User: The target is threonyl-tRNA synthetase 2 (ThrRS) from Bacillaceae.

Target sequence: MNNYEGQFPLWLAPVQFKLLPIAAPHVEYAYKVKHELESQGYRVEVDDRIEKIGLKIREAEMLKVPYMAVIGDREVENESLAMRKHGKENIGTVSVKEAAVYLNKEMNSNRVD

Starting minibinder: MSESEKIFVEIAKKFVDEIPEDEEPDFVARVLYSQAYYAYKKEFGSVDGIDEDVMLEALKEYVEEKRAQ

In silico complex, binder last:
């Protein structure tokens, strides 16, 4: 068991956000999102394998990645992400900017008054 | 639901066994919707007439019912 009972704190995670395209046409957008979030200082990876989305989800959860998002046609068309937090907590459909705000809020949640 | 939405749901149901059974039903419904959107659009050319909220609720109910069996 790691220090957080099966989860990684965001600042310690080697990969903070995993992007899971459903099919090959969604991979290009996934990499655009990766590069945008990396420019803001986050560690983001894309699972671009030709593989069923359920396996991608399971593997990201088993690796304890703090956040993941599914990307299909809807997400590409709307420049959005179907976002989820580790521990299977659903966040919902967010824009890329909203995802970055989510990550930033968690990074700042360690503030001590 | 419209006839198109009934077809959309049946397409989505074909993907349910690909998603880990212990995922939260709301998340499963979103993934199924995204998969069905891709498949439906590929088959029929558009998703006109498909109401996202109606589909998400129907798929969430399906997932919950399937797990109760």
């Amino acid at each position: 068991m790691n220090n957080y009972e099966g989860q990684f704190p965001l600042w310690l995670a080697p990969v903070q956000f995993k992007l899971l395209p459903i099919a090959a046409p969604h991979v290009e957008y996934a990499y655009k999102v990766k590069h945008e979030l990396e420019s803001q200082g986050y560690r983001v990876e894309v699972d671009d394998r030709i593989e069923k989305i359920g396996l991608k989800i399971r593997e990201a959860e088993m690796l304890k990645v703090p956040y993941m998002a599914v990307i299909g046609d809807r997400e590409v068309e709307n420049e959005s992400l179907a976002m989820r937090k580790h521990g299977k907590e659903n966040i919902g459909t967010v824009s890329v900017k909203e995802a970055a705000v989510y990550l930033n809020k968690e990074m700042n949640s360690n503030r001590v008054d | 639901m419209s006839e198109s939405e009934k077809i959309f749901v049946e397409i989505a149901k074909k993907f349910v066994d690909e998603i880990p059974e212990d995922e939260e039903p709301d998340f499963v419904a979103r993934v199924l919707y995204s998969q069905a959107y891709y498949a439906y659009k590929k088959e029929f050319g558009s998703v006109d007439g498909i109401d996202e909220d109606v589909m998400l609720e129907a798929l969430k109910e399906y997932v919950e019912e399937k797990r109760a069996q």

All structures here are computed, and every verdict on binding comes from a prediction, not a measurement.

What does E23N+F27V do to the binder?

Model: This mutant underperforms the starting design by a wide margin in silico. Originally, the binder's loop residue E23 forms a salt bridge with target R84, while F27 on helix 2 rests against target I57, R84 and N90. The mutant cannot be placed reliably on the target, possibly because it loses the charge, the ring or both. The starting design remains the parent, the design on which the next swaps are made.

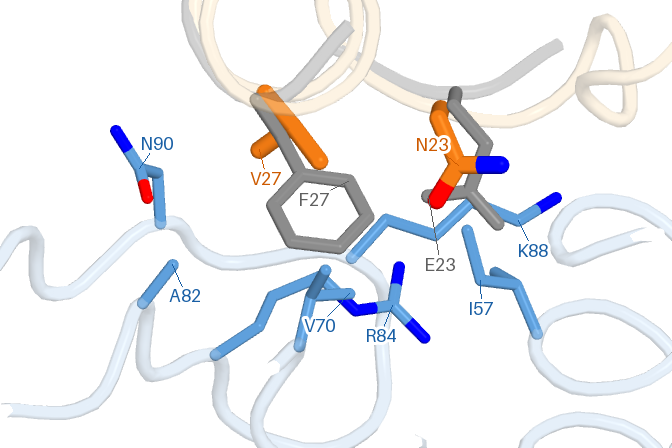
E23N+F27V overlaid on the parent's pose near target I57, R84 and K88, with old side chains gray, new ones orange and target residues blue. Here and below, any dashes link polar atoms that lie close in one sampled model; the text goes by what most predictions agree on, which may be fewer bonds.

User: What about F27W?

Model: It is predicted to stabilize the complex greatly. Where F27 meets target I57, R84 and N90, W27 keeps the latter two and reaches M68, V70, A82 and M83 on the target's strands. The larger ring probably covers this mostly hydrophobic patch more fully, outweighing a lost hydrogen bond from binder E24 to the backbone of target N90. F27W is carried forward.

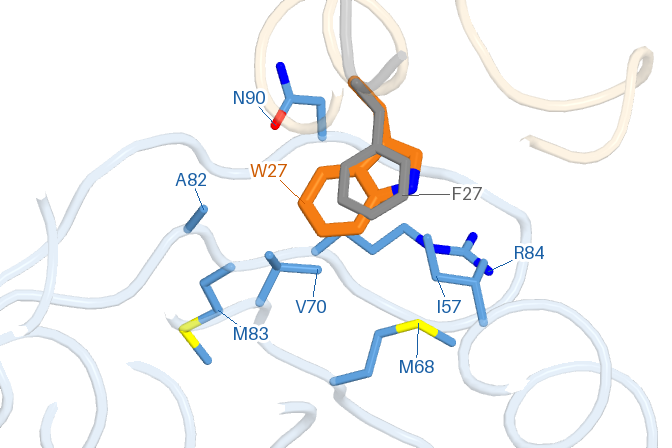
F27W among target I57, M68, V70, A82, M83 and R84.

User: How does E23K+R30Y fare?

Model: In silico, it falls far short of the parent. K23 trades the salt bridge with target R84 for one with target E61, leaving its positive charge close to R84. On helix 2, Y30 hydrogen-bonds to target E75, whereas R30 bonds to target T93. Binder W27 also loses touch with target A82 and M83. Charge repulsion may contribute, but the swaps cannot be judged separately.

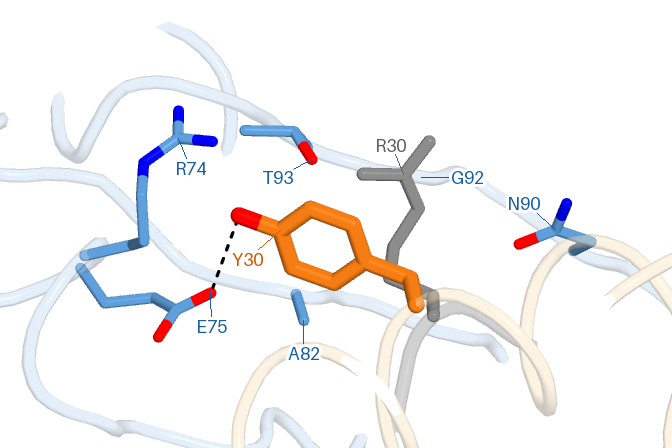
R30Y near target E75, A82 and T93.

User: And I19A+Y38D?

Model: The pair is predicted to destabilize the complex. Binder I19, in the loop, only grazes target G54, and A19 has no lasting contact. On helix 2, Y38 lies against target A23 and H26, while D38 turns to target G72 and D73. It gains a hydrogen bond to the D73 backbone but puts acid beside acid, plausibly a poor exchange for aromatic packing.

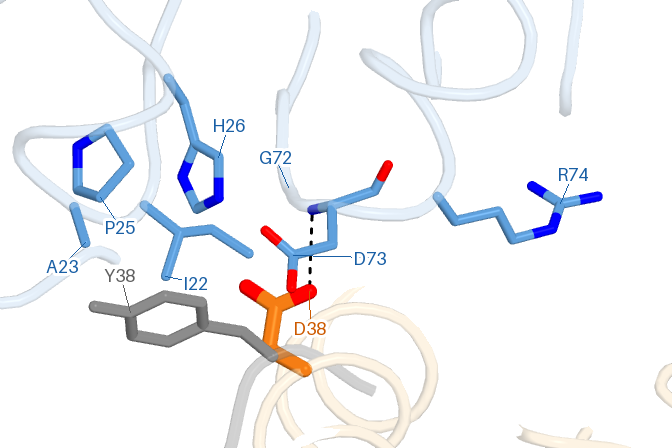
Y38D with target A23, H26, G72 and D73.

User: What happens with E24L+S34Y?

Model: It underperforms severely in silico. The parent's E24 brushes target K88 and N90 from the loop, and its S34 on helix 2 hydrogen-bonds to target E75. The mutant has no dependable docked arrangement, so its contacts are unknown. Tyrosine may be too bulky for the serine's spot, though the leucine could matter as well.

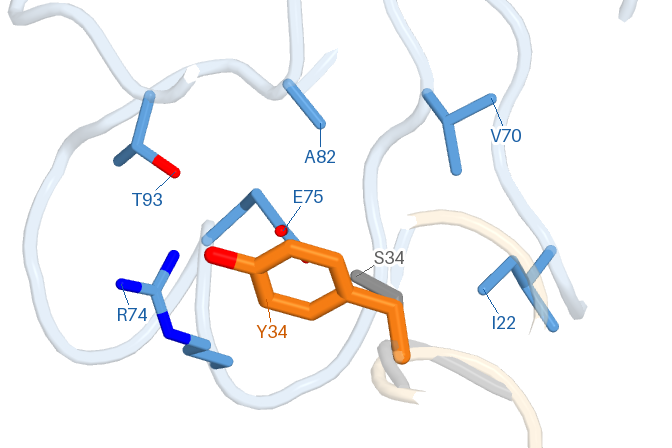
S34Y superimposed on the parent's pose near target I22, V70 and E75.

User: How about R30Y+Y37S?

Model: Strong destabilization is predicted. Y30 again exchanges a hydrogen bond to target T93 for one to E75. Further along helix 2, Y37 lies against target D73, R74 and E77 and hydrogen-bonds to E77, whereas S37 scarcely reaches D73. Losing that coverage of the target helix is a likely cost, although R30Y may share the blame.

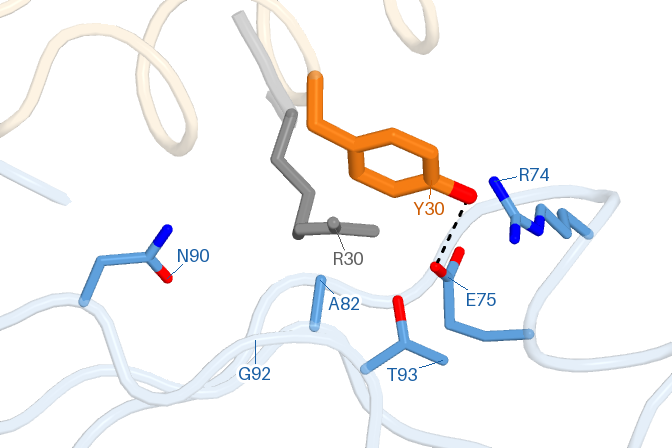
R30Y beside target R74, E75, A82 and T93.

User: What does E18D+E52Q do?

Model: This mutant heavily underperforms the parent in silico. Binder E18 on helix 1 normally contacts target K52, and binder E52 on helix 3 makes a salt bridge with target R74. One swap shortens an acid and the other removes a charge. The resulting binding mode is too uncertain to show which matters.

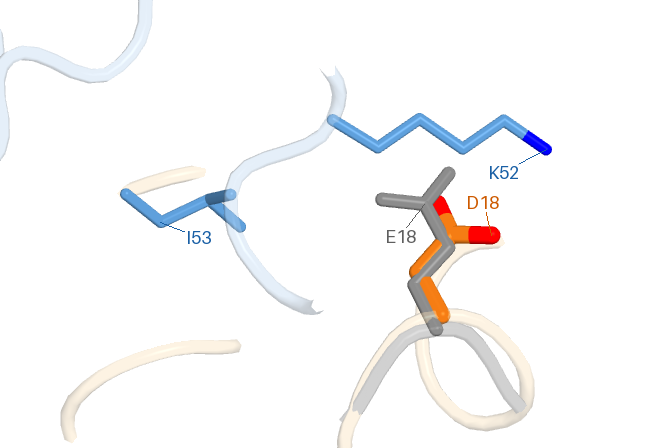
E18D next to target K52 and I53.

User: And S34D+K41R?

Model: It outperforms the parent in silico. D34 gives up serine's hydrogen bond to target E75 and contacts target I22, despite sitting near E75's like charge. On helix 2, R41 forms a salt bridge with target D73, whereas K41 pairs with target E77. Binder Y38 gains target I22 and P25, and binder R30 loses both its closeness to positive target R74 and its bond to T93. Better packing around I22 may explain the net gain. Both swaps join F27W in the parent.

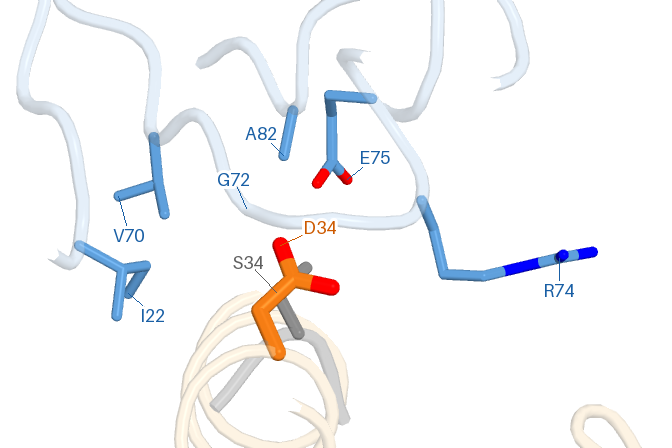
S34D among target I22, G72 and E75.

User: What is the result of Q35Y+Y37R?

Model: The complex is predicted to be much less stable. Binder Q35 on helix 2 contacts target I53, but Y35 merely skims target I22. R37 keeps contact with target R74 and forms a salt bridge with E77, while losing tyrosine's contact with D73. The new charge pair apparently cannot make up for the packing lost across the two positions.

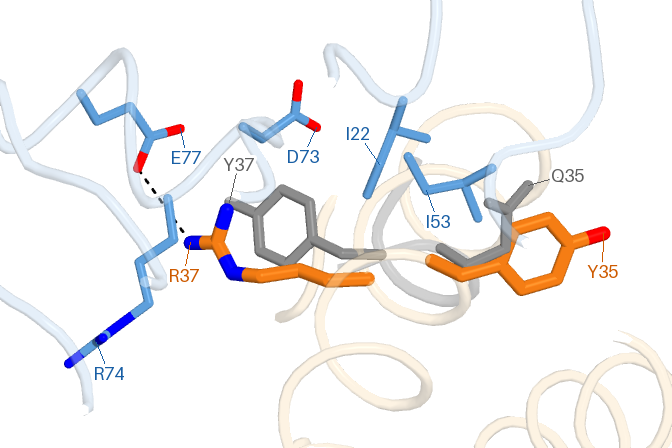
Q35Y+Y37R with target I22, I53, D73, R74 and E77.

User: How does E24L+Y38H compare?

Model: It underperforms by a large margin in silico. In the parent, E24 touches target N90 and Y38 spreads across target I22, A23, P25 and H26. The mutant finds no trustworthy placement. Histidine, smaller and more polar, may suit that patch poorly, but E24L also appears in an earlier mutant that cannot be placed, so either swap could be responsible.

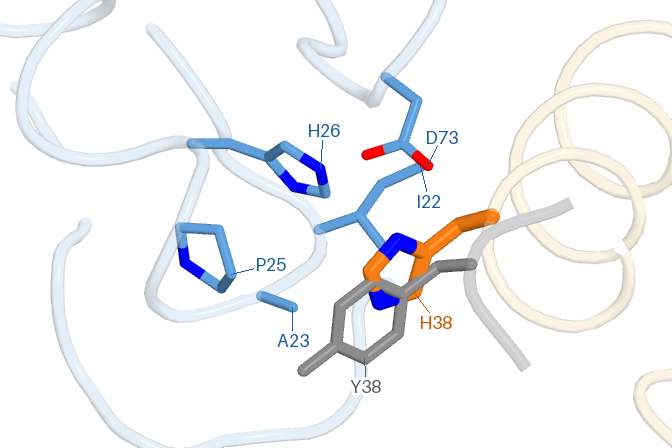
Y38H near target I22, A23, P25 and H26.

User: What about Y37K alone?

Model: This swap is predicted to destabilize the complex sharply. K37 makes a salt bridge with target D73 in place of tyrosine's packing against D73 and R74. Elsewhere, binder D34 ends up near the negative D73, and binder W27 loses target M68, A82 and M83. The ring at 37 seems to help seat helix 2 in a way that a flexible, complementary charge does not.

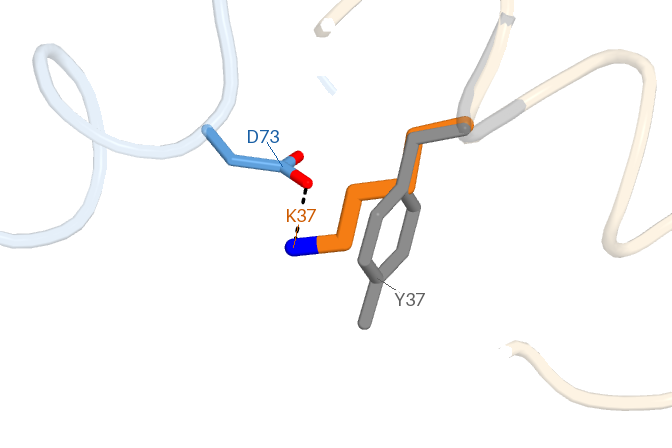
Y37K beside target D73, with the parent overlaid on the mutant's pose.

User: And W27S?

Model: The mutant greatly underperforms in silico. W27 spans target I57, M68, V70, A82, M83, R84 and N90, of which serine retains only N90. A small polar side chain presumably leaves the hydrophobic patch uncovered, consistent with the earlier gain from enlarging phenylalanine to tryptophan.

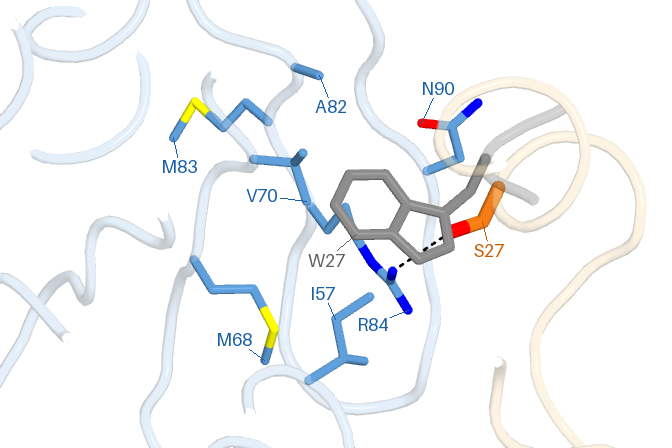
W27S with target I57, M68, V70, R84 and N90.

User: What does V31M do?

Model: A large loss of stability is predicted for the complex. V31 on helix 2 sits against target I53 and I57, while M31 contacts I57 and V70. Binder D34 and Y38 both lose target I22. The longer side chain may nudge the helix out of position, which suggests that shape matters here as well as hydrophobicity.

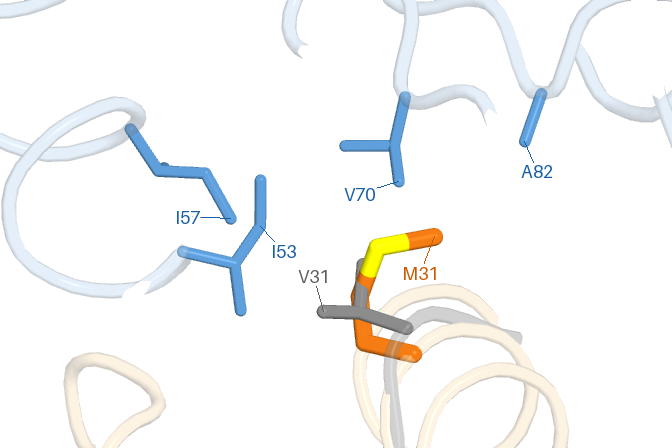
V31M among target I53, I57 and V70.

User: How does W27F+R41Q turn out?

Model: It trails far behind the parent in silico. F27 holds on to target I57, V70, R84 and N90 but misses M68, A82 and M83. Neutral Q41 cannot keep the salt bridge with target D73 and hardly touches it. The smaller ring is a likely cost, given the earlier single swap at 27, while the share due to R41Q is unclear.

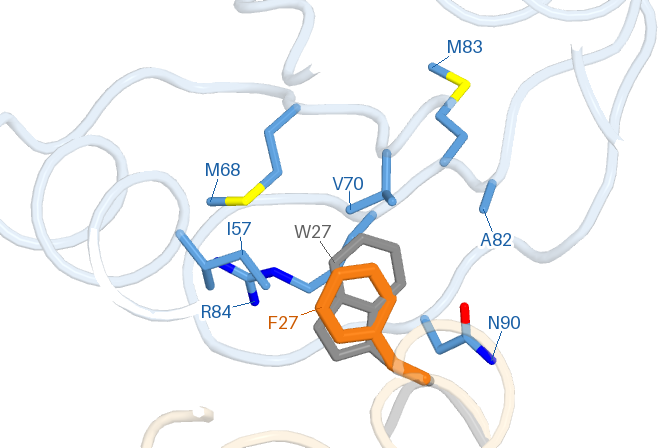
W27F near target M68, V70, A82 and M83.

User: And W27F+D34S?

Model: Together they are predicted to destabilize the complex substantially. F27 retains only target I57, R84 and N90. S34 recovers its hydrogen bond to target E75, but positions 34 and 38 of the binder lose target I22, and its R41 loses the bridge to target D73. Restoring that hydrogen bond does not appear to offset these losses.

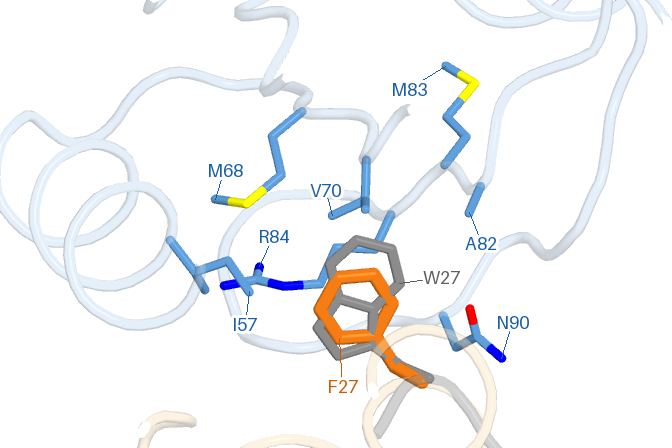
W27F with target I57, M68, V70, R84 and N90.

User: What happens with E18R+D34M?

Model: The mutant underperforms drastically in silico. The parent's E18 contacts target K52, and its D34 contacts target I22. Arginine might repel K52, and methionine might be crowded at 34, as tyrosine may be. Both ideas are tentative because the prediction does not settle on a credible complex.

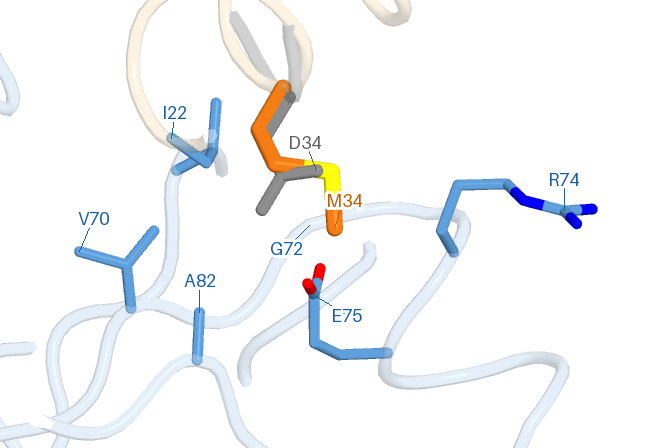
D34M overlaid on the parent's pose near target I22, G72 and E75.

User: What about E18D+A39L?

Model: This pair is predicted to stabilize the complex, and it becomes the parent. Position 18 trades its contact with target K52 for a backbone hydrogen bond to target R58. Neither alanine nor leucine at 39, on helix 2, touches the target consistently. Binder Q35 regains target I22, while binder W27 loses packing against target A82 and M83. These contacts do not clearly explain the gain. E18D fares very differently alongside E52Q, so neither swap can take sole credit.

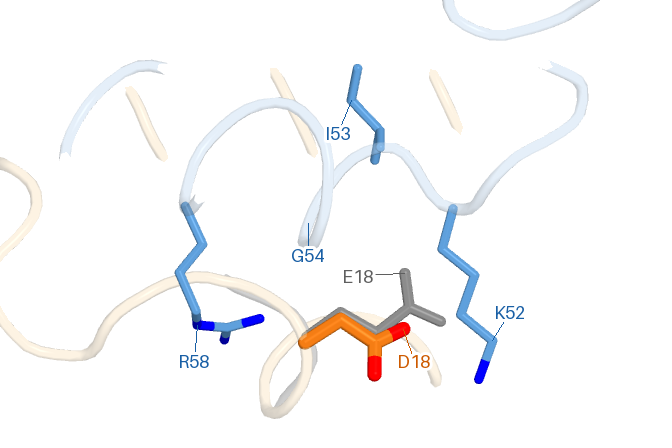
E18D with target K52, G54 and R58.

User: Which design is best overall?

Model: The one carrying E18D+F27W+S34D+A39L+K41R, which far outperforms the start in silico and has a confidently predicted interface.

Its sequence: MSESEKIFVEIAKKFVDDIPEDEEPDWVARVLYDQAYYLYRKEFGSVDGIDEDVMLEALKEYVEEKRAQ

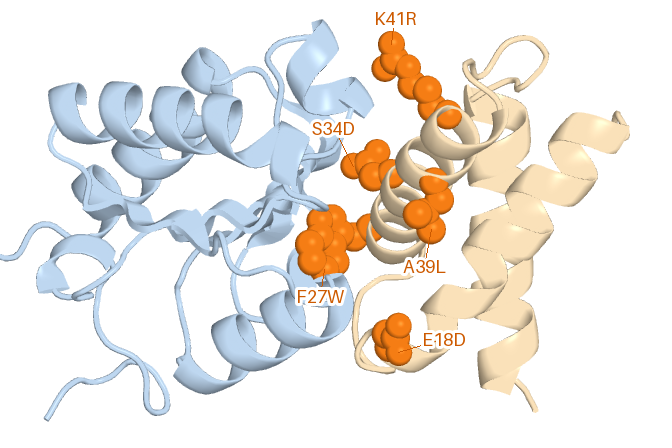
The whole final complex, with the target pale blue, the binder pale orange and side chains that differ from the start as orange spheres.

User: What does this target want from a binder?

Model: The predictions favor an interface built on helix 2, and single swaps give the firmest evidence at three binder positions. Position 27 wants a large aromatic: in the final model, tryptophan covers target I57, M68, V70, R84 and N90 and hydrogen-bonds to the A82 backbone. Position 31 prefers compact valine against target I53, I57 and V70. Position 37 prefers tyrosine along target D73 and R74, with a hydrogen bond to E77.

Paired swaps give more tentative support to tyrosine at 38, over target I22, A23, P25 and H26, and to a short side chain such as aspartate at 34. Around this core, the favored design has complementary charges: binder D22 and E23 with target K88, E23 with target R84, binder E52 with target R74, and binder R41 with target E77 (D73 in the previous parent).

The predictions argue against shrinking the binder's W27, lengthening V31 to methionine or trading Y37 for a salt bridge. Bulky residues at 34, tyrosine at 30, leucine at 24 and loss of the acid at 23 or 52 also look risky, though each is seen only together with another swap.